# Fitting a minibinder to a MarR family regulator

An arginine sits near the start of a short helix, separated from a second arginine by a single proline. It marks one edge of a largely helical site on our target, a DNA-binding transcriptional regulator of the MarR family from Actinomycetes.

The target sequence: MPDVGVLSAHLLSGFQKELFTRLSESGHGQLRPRHGAVMAHLGADGSRASELSERSGQHKQVIGTLIDELETLGYVIRQPDPADRRAKLVVPTERGRAEMVLARRIVGEIEGRFAELVGAERFAEFKAVFDEIARTY

The starting design, a 71-residue minibinder: SELFDFSRAISLAQRYQDVEFISKDENKEEILEEILSELREVYKEVPEDQKDVFEIILDNEGVEPEDVVPQ

In silico complex, binder last:
């Protein structure tokens, strides 16, 4: 049996391949898995780049580059944080919000298929154990 | 169906990102090319039916697949 590192890499990559293939079929074909570091962690009312860096585990410079790309593609904008005028919030656009809703639906469908494959109770247990272990990092 | 162990590819891609965005080494470009060269060697070892997984891993870690994968 492969170790947890080998299993995790294959699960993540297969999941990302399916998610981004299906996003592309719905008009989001310029999004790449790397953009998930922003879009998957973005709050509905926006997030600061430092919060995205912390949540994703990516360097601030990498996050900054990804935000620039997403802004150019029309998924996010930078605007002043009303709580602190020197700070910027990264806020989803209408297109960004549509993508986030669609991505959440696709994720639910992918996980539904996993539950059909191994049984709903077994999948729920798998997710619970995986979540518990992952939080130790 | 044996699952290929991508741990070295992941480590190389993460190191590539660290060098690209953080390093101030004057040999930065040479180090980046050495990492890409190592990734190209790993690519040759990846089973054909898992090469798409390798490309997803590169993208997710911030390495352009076209800098590694033959065109």
């Amino acid at each position: 049996m492969p170790d947890v590192g080998v299993l995790s890499a294959h699960l993540l990559s297969g999941f990302q391949k399916e998610l981004f293939t299906r996003l592309s079929e719905s008009g989001h074909g310029q999004l790449r898995p790397r953009h998930g570091a922003v879009m998957a962690h973005l709050g509905a009312d926006g997030s600061r780049a430092s919060e995205l860096s912390e949540r994703s585990g990516q360097h601030k410079q990498v996050i900054g580059t990804l935000i620039d790309e997403l802004e150019t593609l029309g998924y996010v904008i930078r605007q002043p944080d009303p709580a602190d005028r020197r700070a910027k919030l990264v806020v989803p656009t209408e297109r960004g919000r549509a993508e986030m809703v669609l991505a959440r639906r696709i994720v639910g469908e992918i996980e539904g298929r996993f539950a059909e494959l191994v049984g709903a109770e077994r999948f729920a247990e798998f997710k619970a154990v995986f979540d518990e272990i992952a939080r130790t990092y | 169906s044996e699952l290929f162990d991508f741990s070295r590819a992941i480590s190389l891609a993460q190191r590539y990102q660290d060098v690209e965005f953080i390093s101030k080494d004057e040999n930065k470009e040479e180090i980046l090319e050495e990492i890409l060269s190592e990734l190209r060697e790993v690519y040759k070892e990846v089973p054909e039916d898992q090469k798409d997984v390798f490309e997803i891993i590169l993208d997710n870690e911030g390495v352009e697949p076209e800098d590694v994968v033959p065109q």

Nothing here is measured in a lab: the structures and the effects on binding are all computational predictions.

The binder meets the site with its N-terminal loop, its first and third helices, and the loop after the third helix. Each new design is made from the best so far, the working design, and compared with it. Every change is to the binder.

## Leu3Gln

What happens when polar glutamine replaces leucine in the N-terminal loop? Predicted affinity falls sharply. Leu3 rests against the target's Pro2 and His10, whereas the glutamine design cannot be placed on the target with confidence. A proline ring and the face of a histidine both suit a greasy neighbor, so the loop probably loses a hydrophobic anchor.

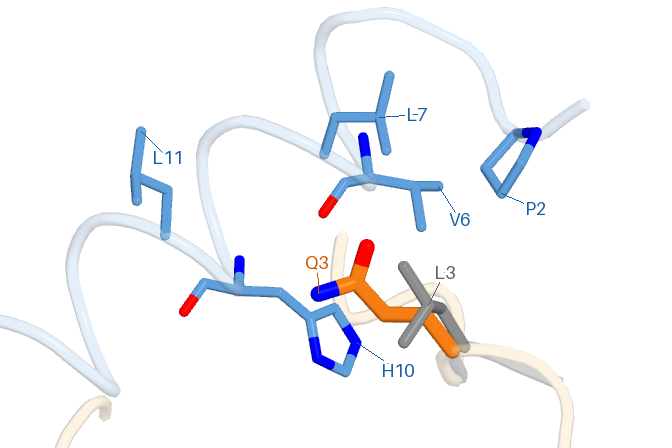
Leu3Gln overlaid on the earlier pose, with the old side chain gray, the new one orange, and target residues, including Pro2 and His10, blue. Only one of the repeated predictions is pictured each time, with dashes for its possible hydrogen bonds; the text counts only contacts that most of the models share.

## Phe4Glu

Can the next position take a negative charge? This design comes out far behind in the prediction. The backbone of Phe4 hydrogen-bonds to the target's His10, but with glutamate no reliable pose emerges. Glutamate has the same backbone atoms to offer, which suggests that its charge is the problem.

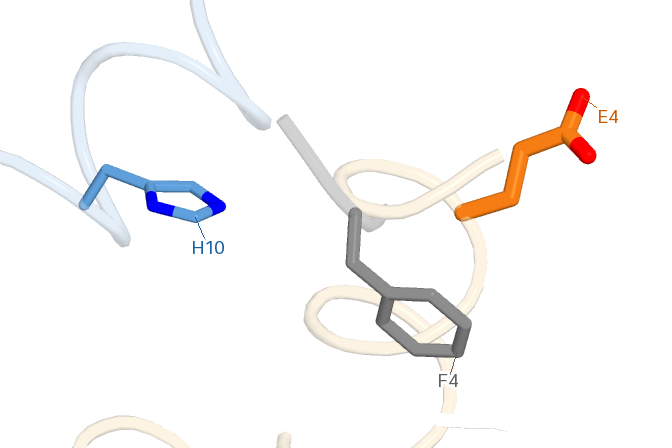
Phe4Glu overlaid on the earlier pose, beside the target's His10.

## Phe4Tyr

How about an uncharged ring with a hydroxyl at the same spot? Predicted affinity holds steady. Tyrosine makes the same backbone hydrogen bond to the target's His10, and the hydroxyl finds no partner there. The working design keeps phenylalanine.

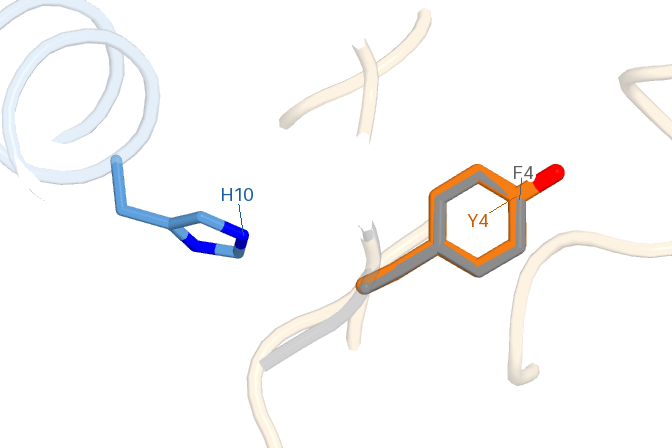
Phe4Tyr and the target's His10.

## Glu20Tyr

What does trading an acid for an aromatic ring do in the first helix? Predicted affinity rises, and Glu20Tyr is carried forward. Neither side chain touches the target consistently. Elsewhere, the binder's Asp52 and Val53 stop nestling against the target's Lys17 and Ser13, respectively. The contacts do not explain the gain.

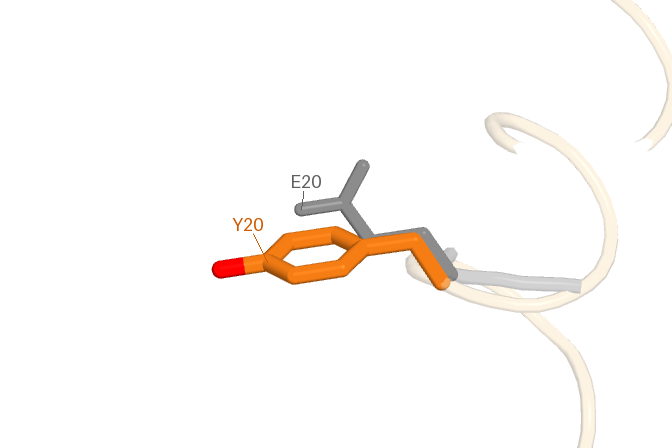
Glu20Tyr, with no target residue close enough to draw.

## Asn60Gln

Does it matter if an amide in the third helix grows by one carbon? It does: the design comes out behind in the prediction. Asn60 lies against the target's Gln16 and hydrogen-bonds to it. Glutamine loses that bond and leans on the target's Leu12 instead, while the binder's Val53 regains its contact with Ser13. The bond seems to need an amide at just the right reach.

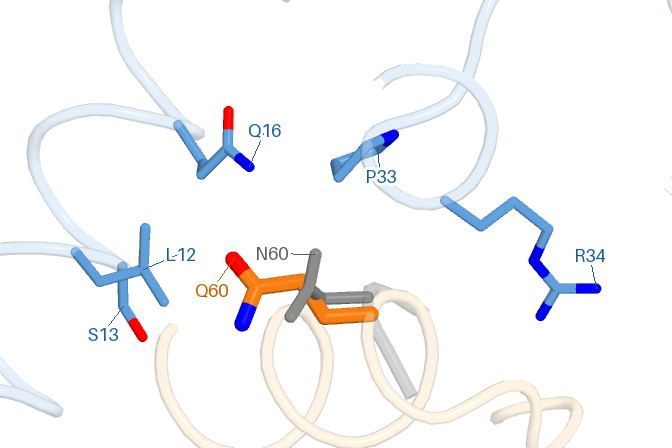
Asn60Gln among target residues including Leu12 and Gln16.

## Val63Thr

Can threonine stand in for the similarly shaped valine in the loop after the third helix? Predicted affinity drops steeply. Val63 only grazes the target's Arg34, yet the threonine design has no dependable pose. So light a contact hardly explains the loss; perhaps valine's hydrophobic side chain helps hold the loop in shape.

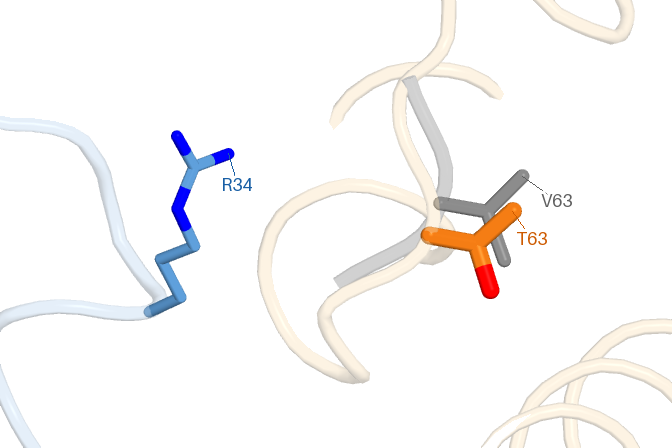
Val63Thr near the target's Arg34.

## Glu61His and Glu66Lys

What follows from replacing two glutamates, one in the third helix and one in the loop beyond? The pair comes out ahead in the prediction, and both changes join the working design. Neither position has a lasting target contact before or after.

Other binder residues shift: Asp52, Val53 and Ile56 gain contacts with the target's Lys17, Ser13 and Gln16, respectively. Meanwhile, Asp59 loses a backbone hydrogen bond to the target's Arg34, and Asn60 sits less snugly against Gln16. Reduced negative charge might help the binder settle, but neither change can be credited alone.

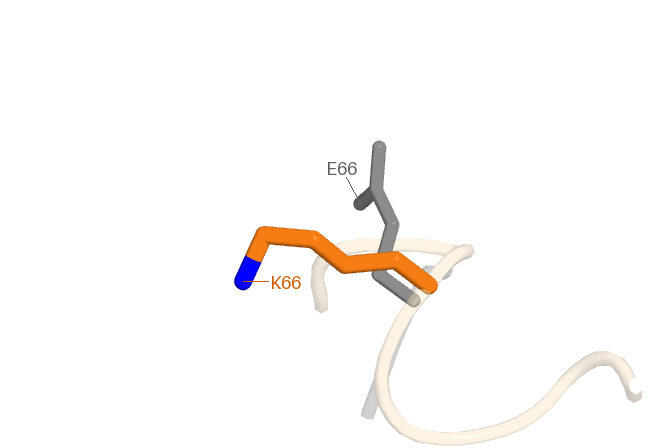
Glu66Lys, with no target residue within drawing distance.

## Pro65Ile

Does that loop need its proline? Predicted affinity is about the same with isoleucine. Pro65 brushes the target's Arg32, while isoleucine has no steady contact. The binder's Glu64 also loses its salt bridges to Arg32 and Arg34, which suggests that those exposed charge pairs are dispensable here. Proline stays.

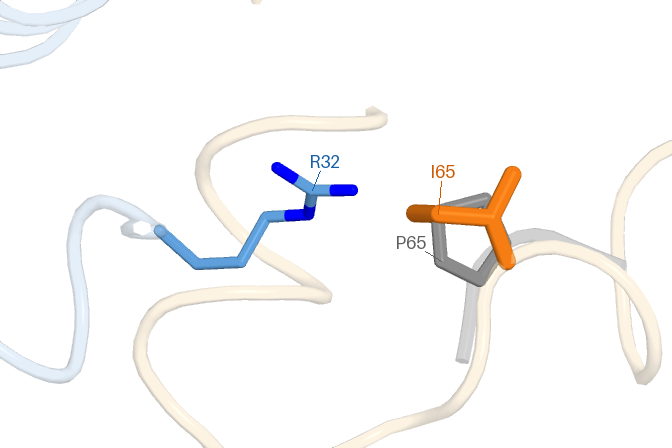
Pro65Ile near the target's Arg32.

## Phe6Trp

How does a larger ring fare in the N-terminal loop? Predicted affinity falls. Phe6 lies against the target's His10, but tryptophan contacts Ala9 instead. The binder's Gln17 gains a hydrogen bond to the target's Gln58, and Ile56 reaches the target's Pro33, but these evidently do not compensate. The smaller ring probably fits the histidine better.

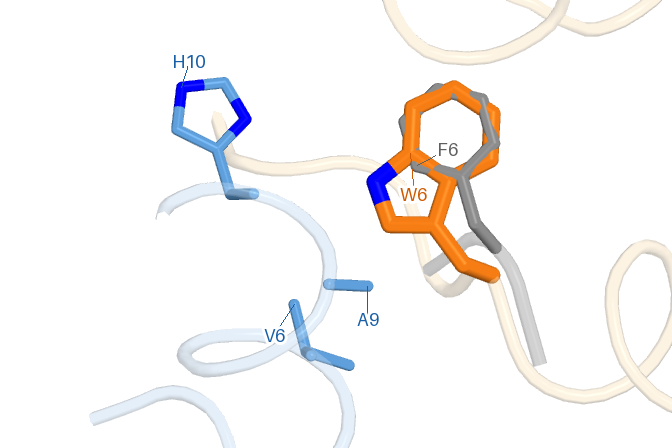
Phe6Trp with the target's Val6, Ala9 and His10.

## Asp59Phe

What if an aromatic ring replaces aspartate in the third helix? The design lands far behind in the prediction. Asp59 sits against the target's Arg32 and Pro33, forms salt bridges with Arg32 and Arg34, and hydrogen-bonds to the backbone of Arg34. Phenylalanine can supply neither the charge nor the side-chain hydrogen bond, which likely explains why its pose is uncertain.

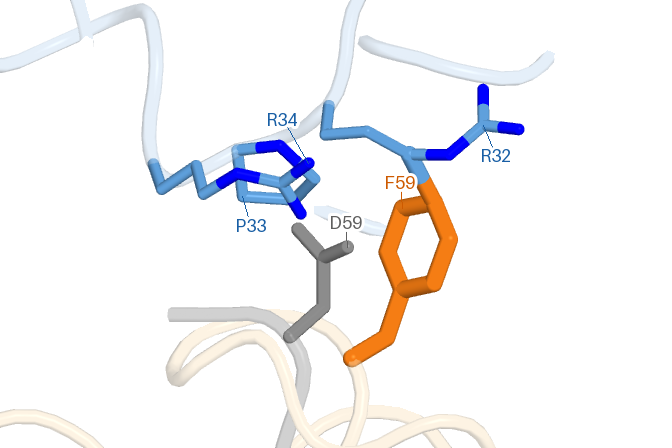
Asp59Phe beside the target's Arg32, Pro33 and Arg34.

## Gly62Ile

What comes of putting a branched side chain on the glycine just after the third helix? Predicted affinity rises, and Gly62Ile enters the working design. Glycine makes no steady target contact, whereas isoleucine settles against the target's Arg34 and Val62. Arginine has a hydrocarbon stem beneath its charged tip, so isoleucine plausibly fills a greasy gap between that stem and the valine. The binder's Asp59 also draws against Arg34, and its Gln17 gains a hydrogen bond to the target's Gln58.

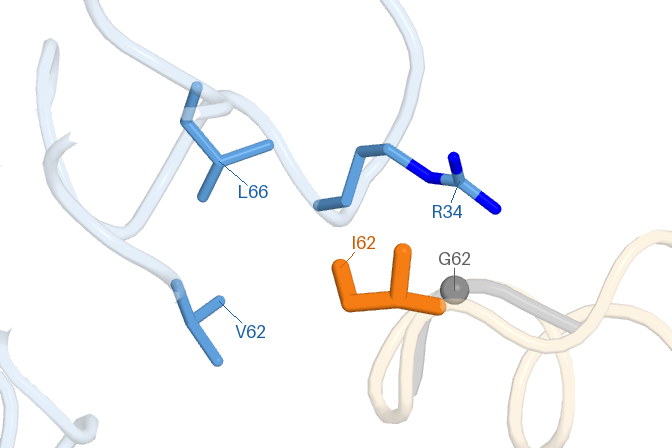
Gly62Ile with the target's Arg34, Val62 and Leu66.

## Asn60Thr

Can a short, branched alcohol replace the amide in the third helix? This design comes out behind in the prediction. Threonine touches the target's Pro33 but gives up asparagine's hydrogen bond to Gln16. As with glutamine, a new nonpolar contact appears to be a poor trade for that bond.

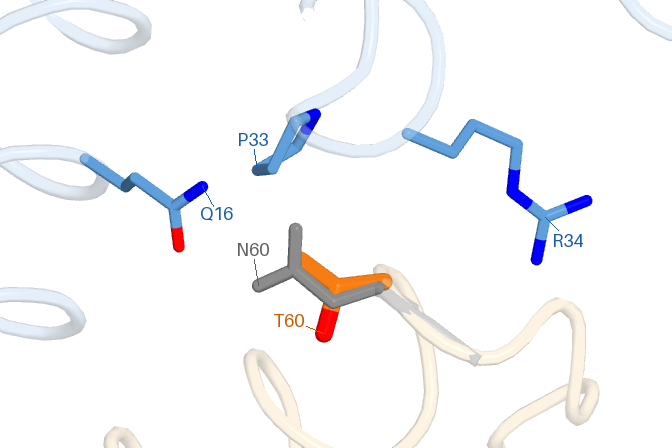
Asn60Thr with the target's Gln16, Pro33 and Arg34.

## Phe4Tyr in the updated working design

Does tyrosine behave differently now that the binder has changed elsewhere? Predicted affinity is again essentially level. The backbone hydrogen bond to the target's His10 persists with either ring, and phenylalanine remains in place.

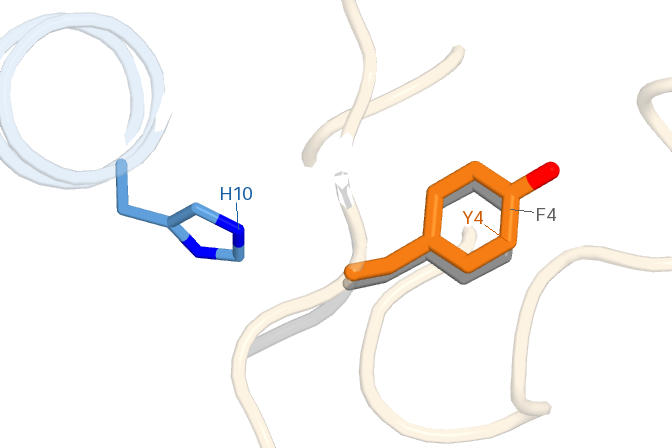
Phe4Tyr beside the target's His10.

## Phe4Met and Ile10Val

What about a flexible side chain in the N-terminal loop, together with a smaller one in the first helix? The prediction shows little difference, and neither change is kept. Methionine preserves the backbone bond to the target's His10, while valine loses Ile10's faint contact with the target's Ala9. The binder's Leu3 slips off Pro2, and its Asp5 comes near the target's like-charged Asp3, without an evident net cost.

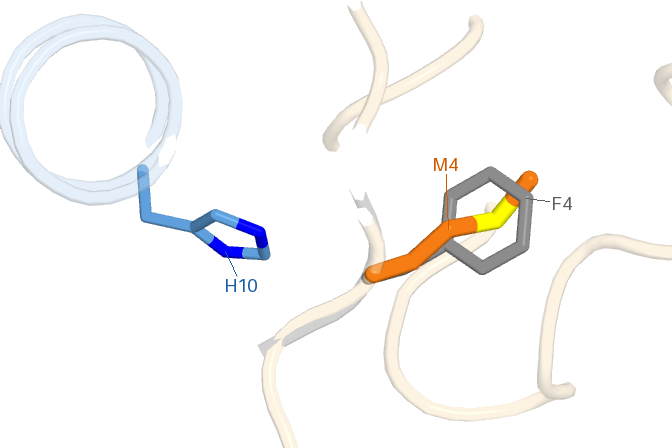
Phe4Met next to the target's His10.

## Asp59Glu

Will a longer acid serve in the third helix? Predicted affinity falls. Glutamate still lies against the target's Arg32 and Pro33, and a backbone-to-backbone hydrogen bond links it to Arg34. However, both of aspartate's salt bridges disappear, as does the side-chain bond to the Arg34 backbone.

The binder's Asp18 also loses its hydrogen bond to the target's His59, and Ile62 parts from the target's Val62, though Asn60 gains a contact with Pro33. Charge alone seems insufficient: the extra carbon probably pushes the carboxylate out of position.

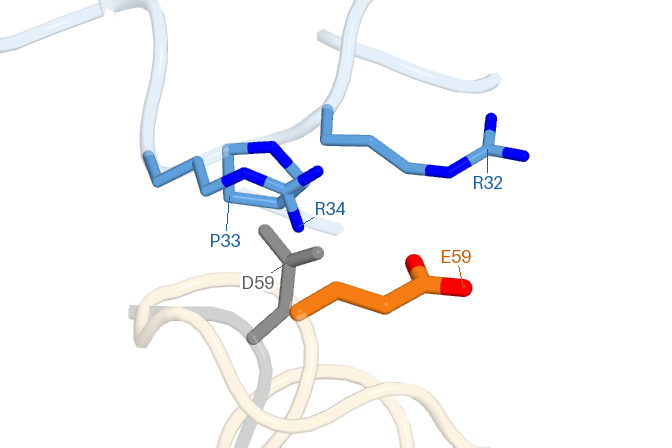
Asp59Glu with the target's Arg32, Pro33 and Arg34.

## Ile22Gln

Can a hydrophobic position in the first helix turn polar? Predicted affinity scarcely moves. Ile22 rests on the target's His59, and glutamine only skims it, so this contact appears to contribute little. The working design retains isoleucine.

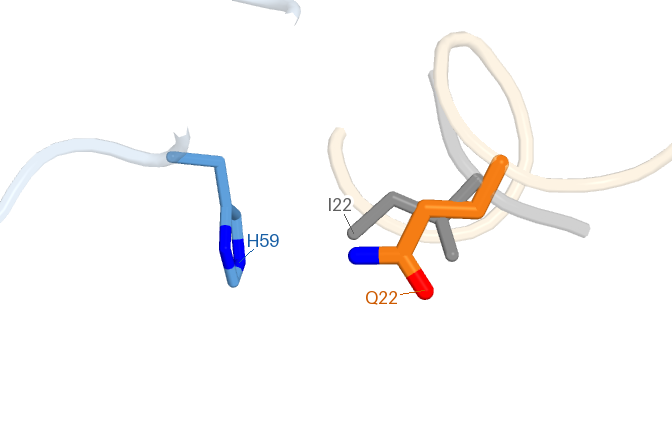
Ile22Gln beside the target's His59.

## Asp5Ile and Asn60Ser

What happens when the N-terminal loop and the third helix change together? The design comes out a long way behind in the prediction. Isoleucine loses Asp5's contact with the target's Val6. Serine lacks Asn60's hydrogen bond to the target's Gln16 and just grazes Gln58.

The binder's Leu3 and Phe4 both let go of the target's His10, and Leu3 leaves Pro2, while Val53 and Ile56 pick up the target's Ala9 and Leu12. This looks like a shifted interface, though the blame cannot be assigned to either change alone.

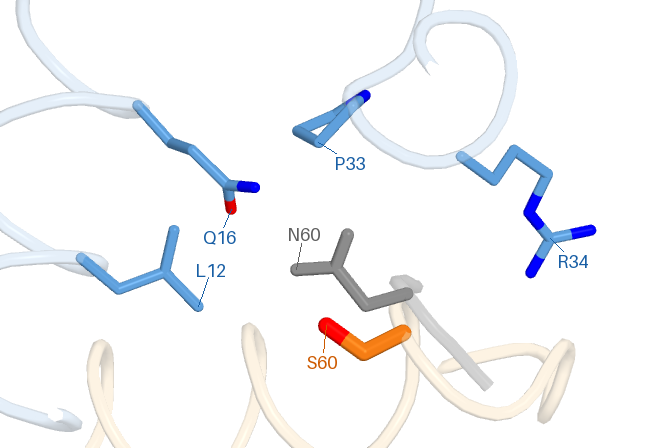
Asn60Ser with the target's Leu12, Gln16, Pro33 and Arg34.

## Phe4Ala

Does this N-terminal loop position need a large side chain at all? Apparently not, as predicted affinity is roughly unchanged. Alanine keeps the backbone hydrogen bond to the target's His10. Together with the tyrosine and methionine designs, this suggests that size matters little and that charge is what sets glutamate apart. The change is not adopted.

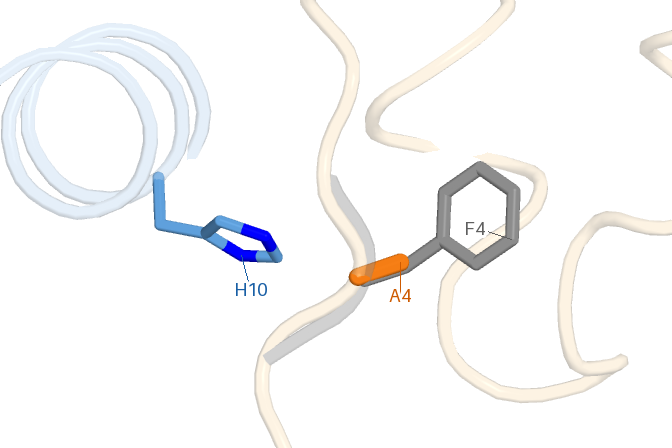
Phe4Ala and the target's His10.

## Val53Met and Ile57Leu

How do two hydrophobic swaps in the third helix fare? Together they come out behind in the prediction. Methionine keeps Val53's contact with the target's Ser13 and also reaches His10, while leucine loses Ile57's light touch on Ser13. The binder's Ile56 gains the target's Pro33, but Gln17 loses its hydrogen bond to the target's Gln58. The new shapes may disturb how the helix sits, though their separate effects are unknown.

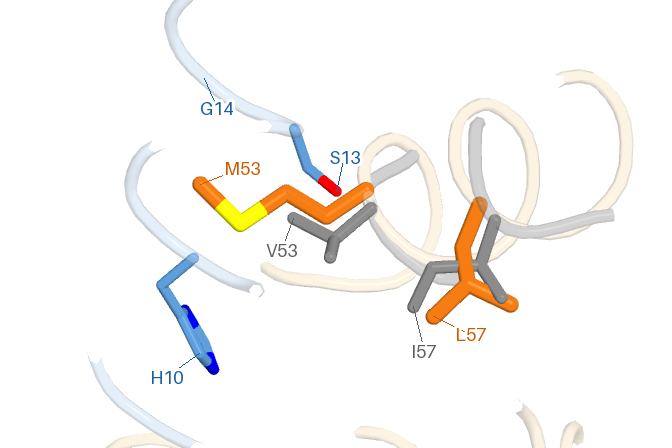
Val53Met and Ile57Leu with the target's His10, Ser13 and Gly14.

## The resulting design

The best design overall carries Glu20Tyr, Glu61His, Gly62Ile and Glu66Lys. Its predicted affinity is far above that of the starting design, and its interface is modelled with confidence. Of the new side chains, only Ile62 steadily touches the target.

The final sequence: SELFDFSRAISLAQRYQDVYFISKDENKEEILEEILSELREVYKEVPEDQKDVFEIILDNHIVEPKDVVPQ

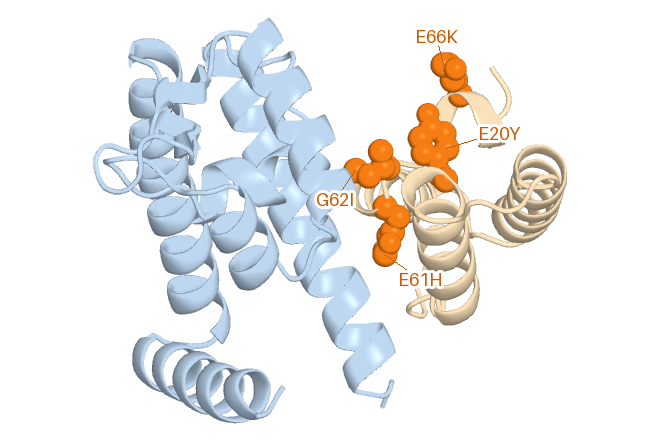
The final complex, with the target pale blue, the binder pale orange, and the side chains that differ from the start as orange spheres.

## What this target wants from a binder

Around the target's Arg32 and Arg34, the predictions favor a short acid at binder position 59, where aspartate beats both glutamate and phenylalanine. They also favor asparagine at 60 to bond with the target's Gln16, and isoleucine at 62 against the target's Arg34 and Val62. Position 63 does best as valine, and threonine is one to avoid.

Around the target's His10, they favor hydrophobic leucine at binder position 3 and phenylalanine at 6, over glutamine and tryptophan respectively. Position 4 contributes its backbone and accepts varied uncharged side chains, but not glutamate.

The modelled interface also includes the binder's Gln17, Asp18, Phe21, Asp52 and Ile56, although no design tests them directly. Positions 22 and 65 look tolerant, while the paired changes at 5 and 60, and at 53 and 57, are best avoided. Away from the interface, the predictions favor tyrosine at 20 and the combination of histidine at 61 with lysine at 66 over the original glutamates, for reasons the contacts leave open.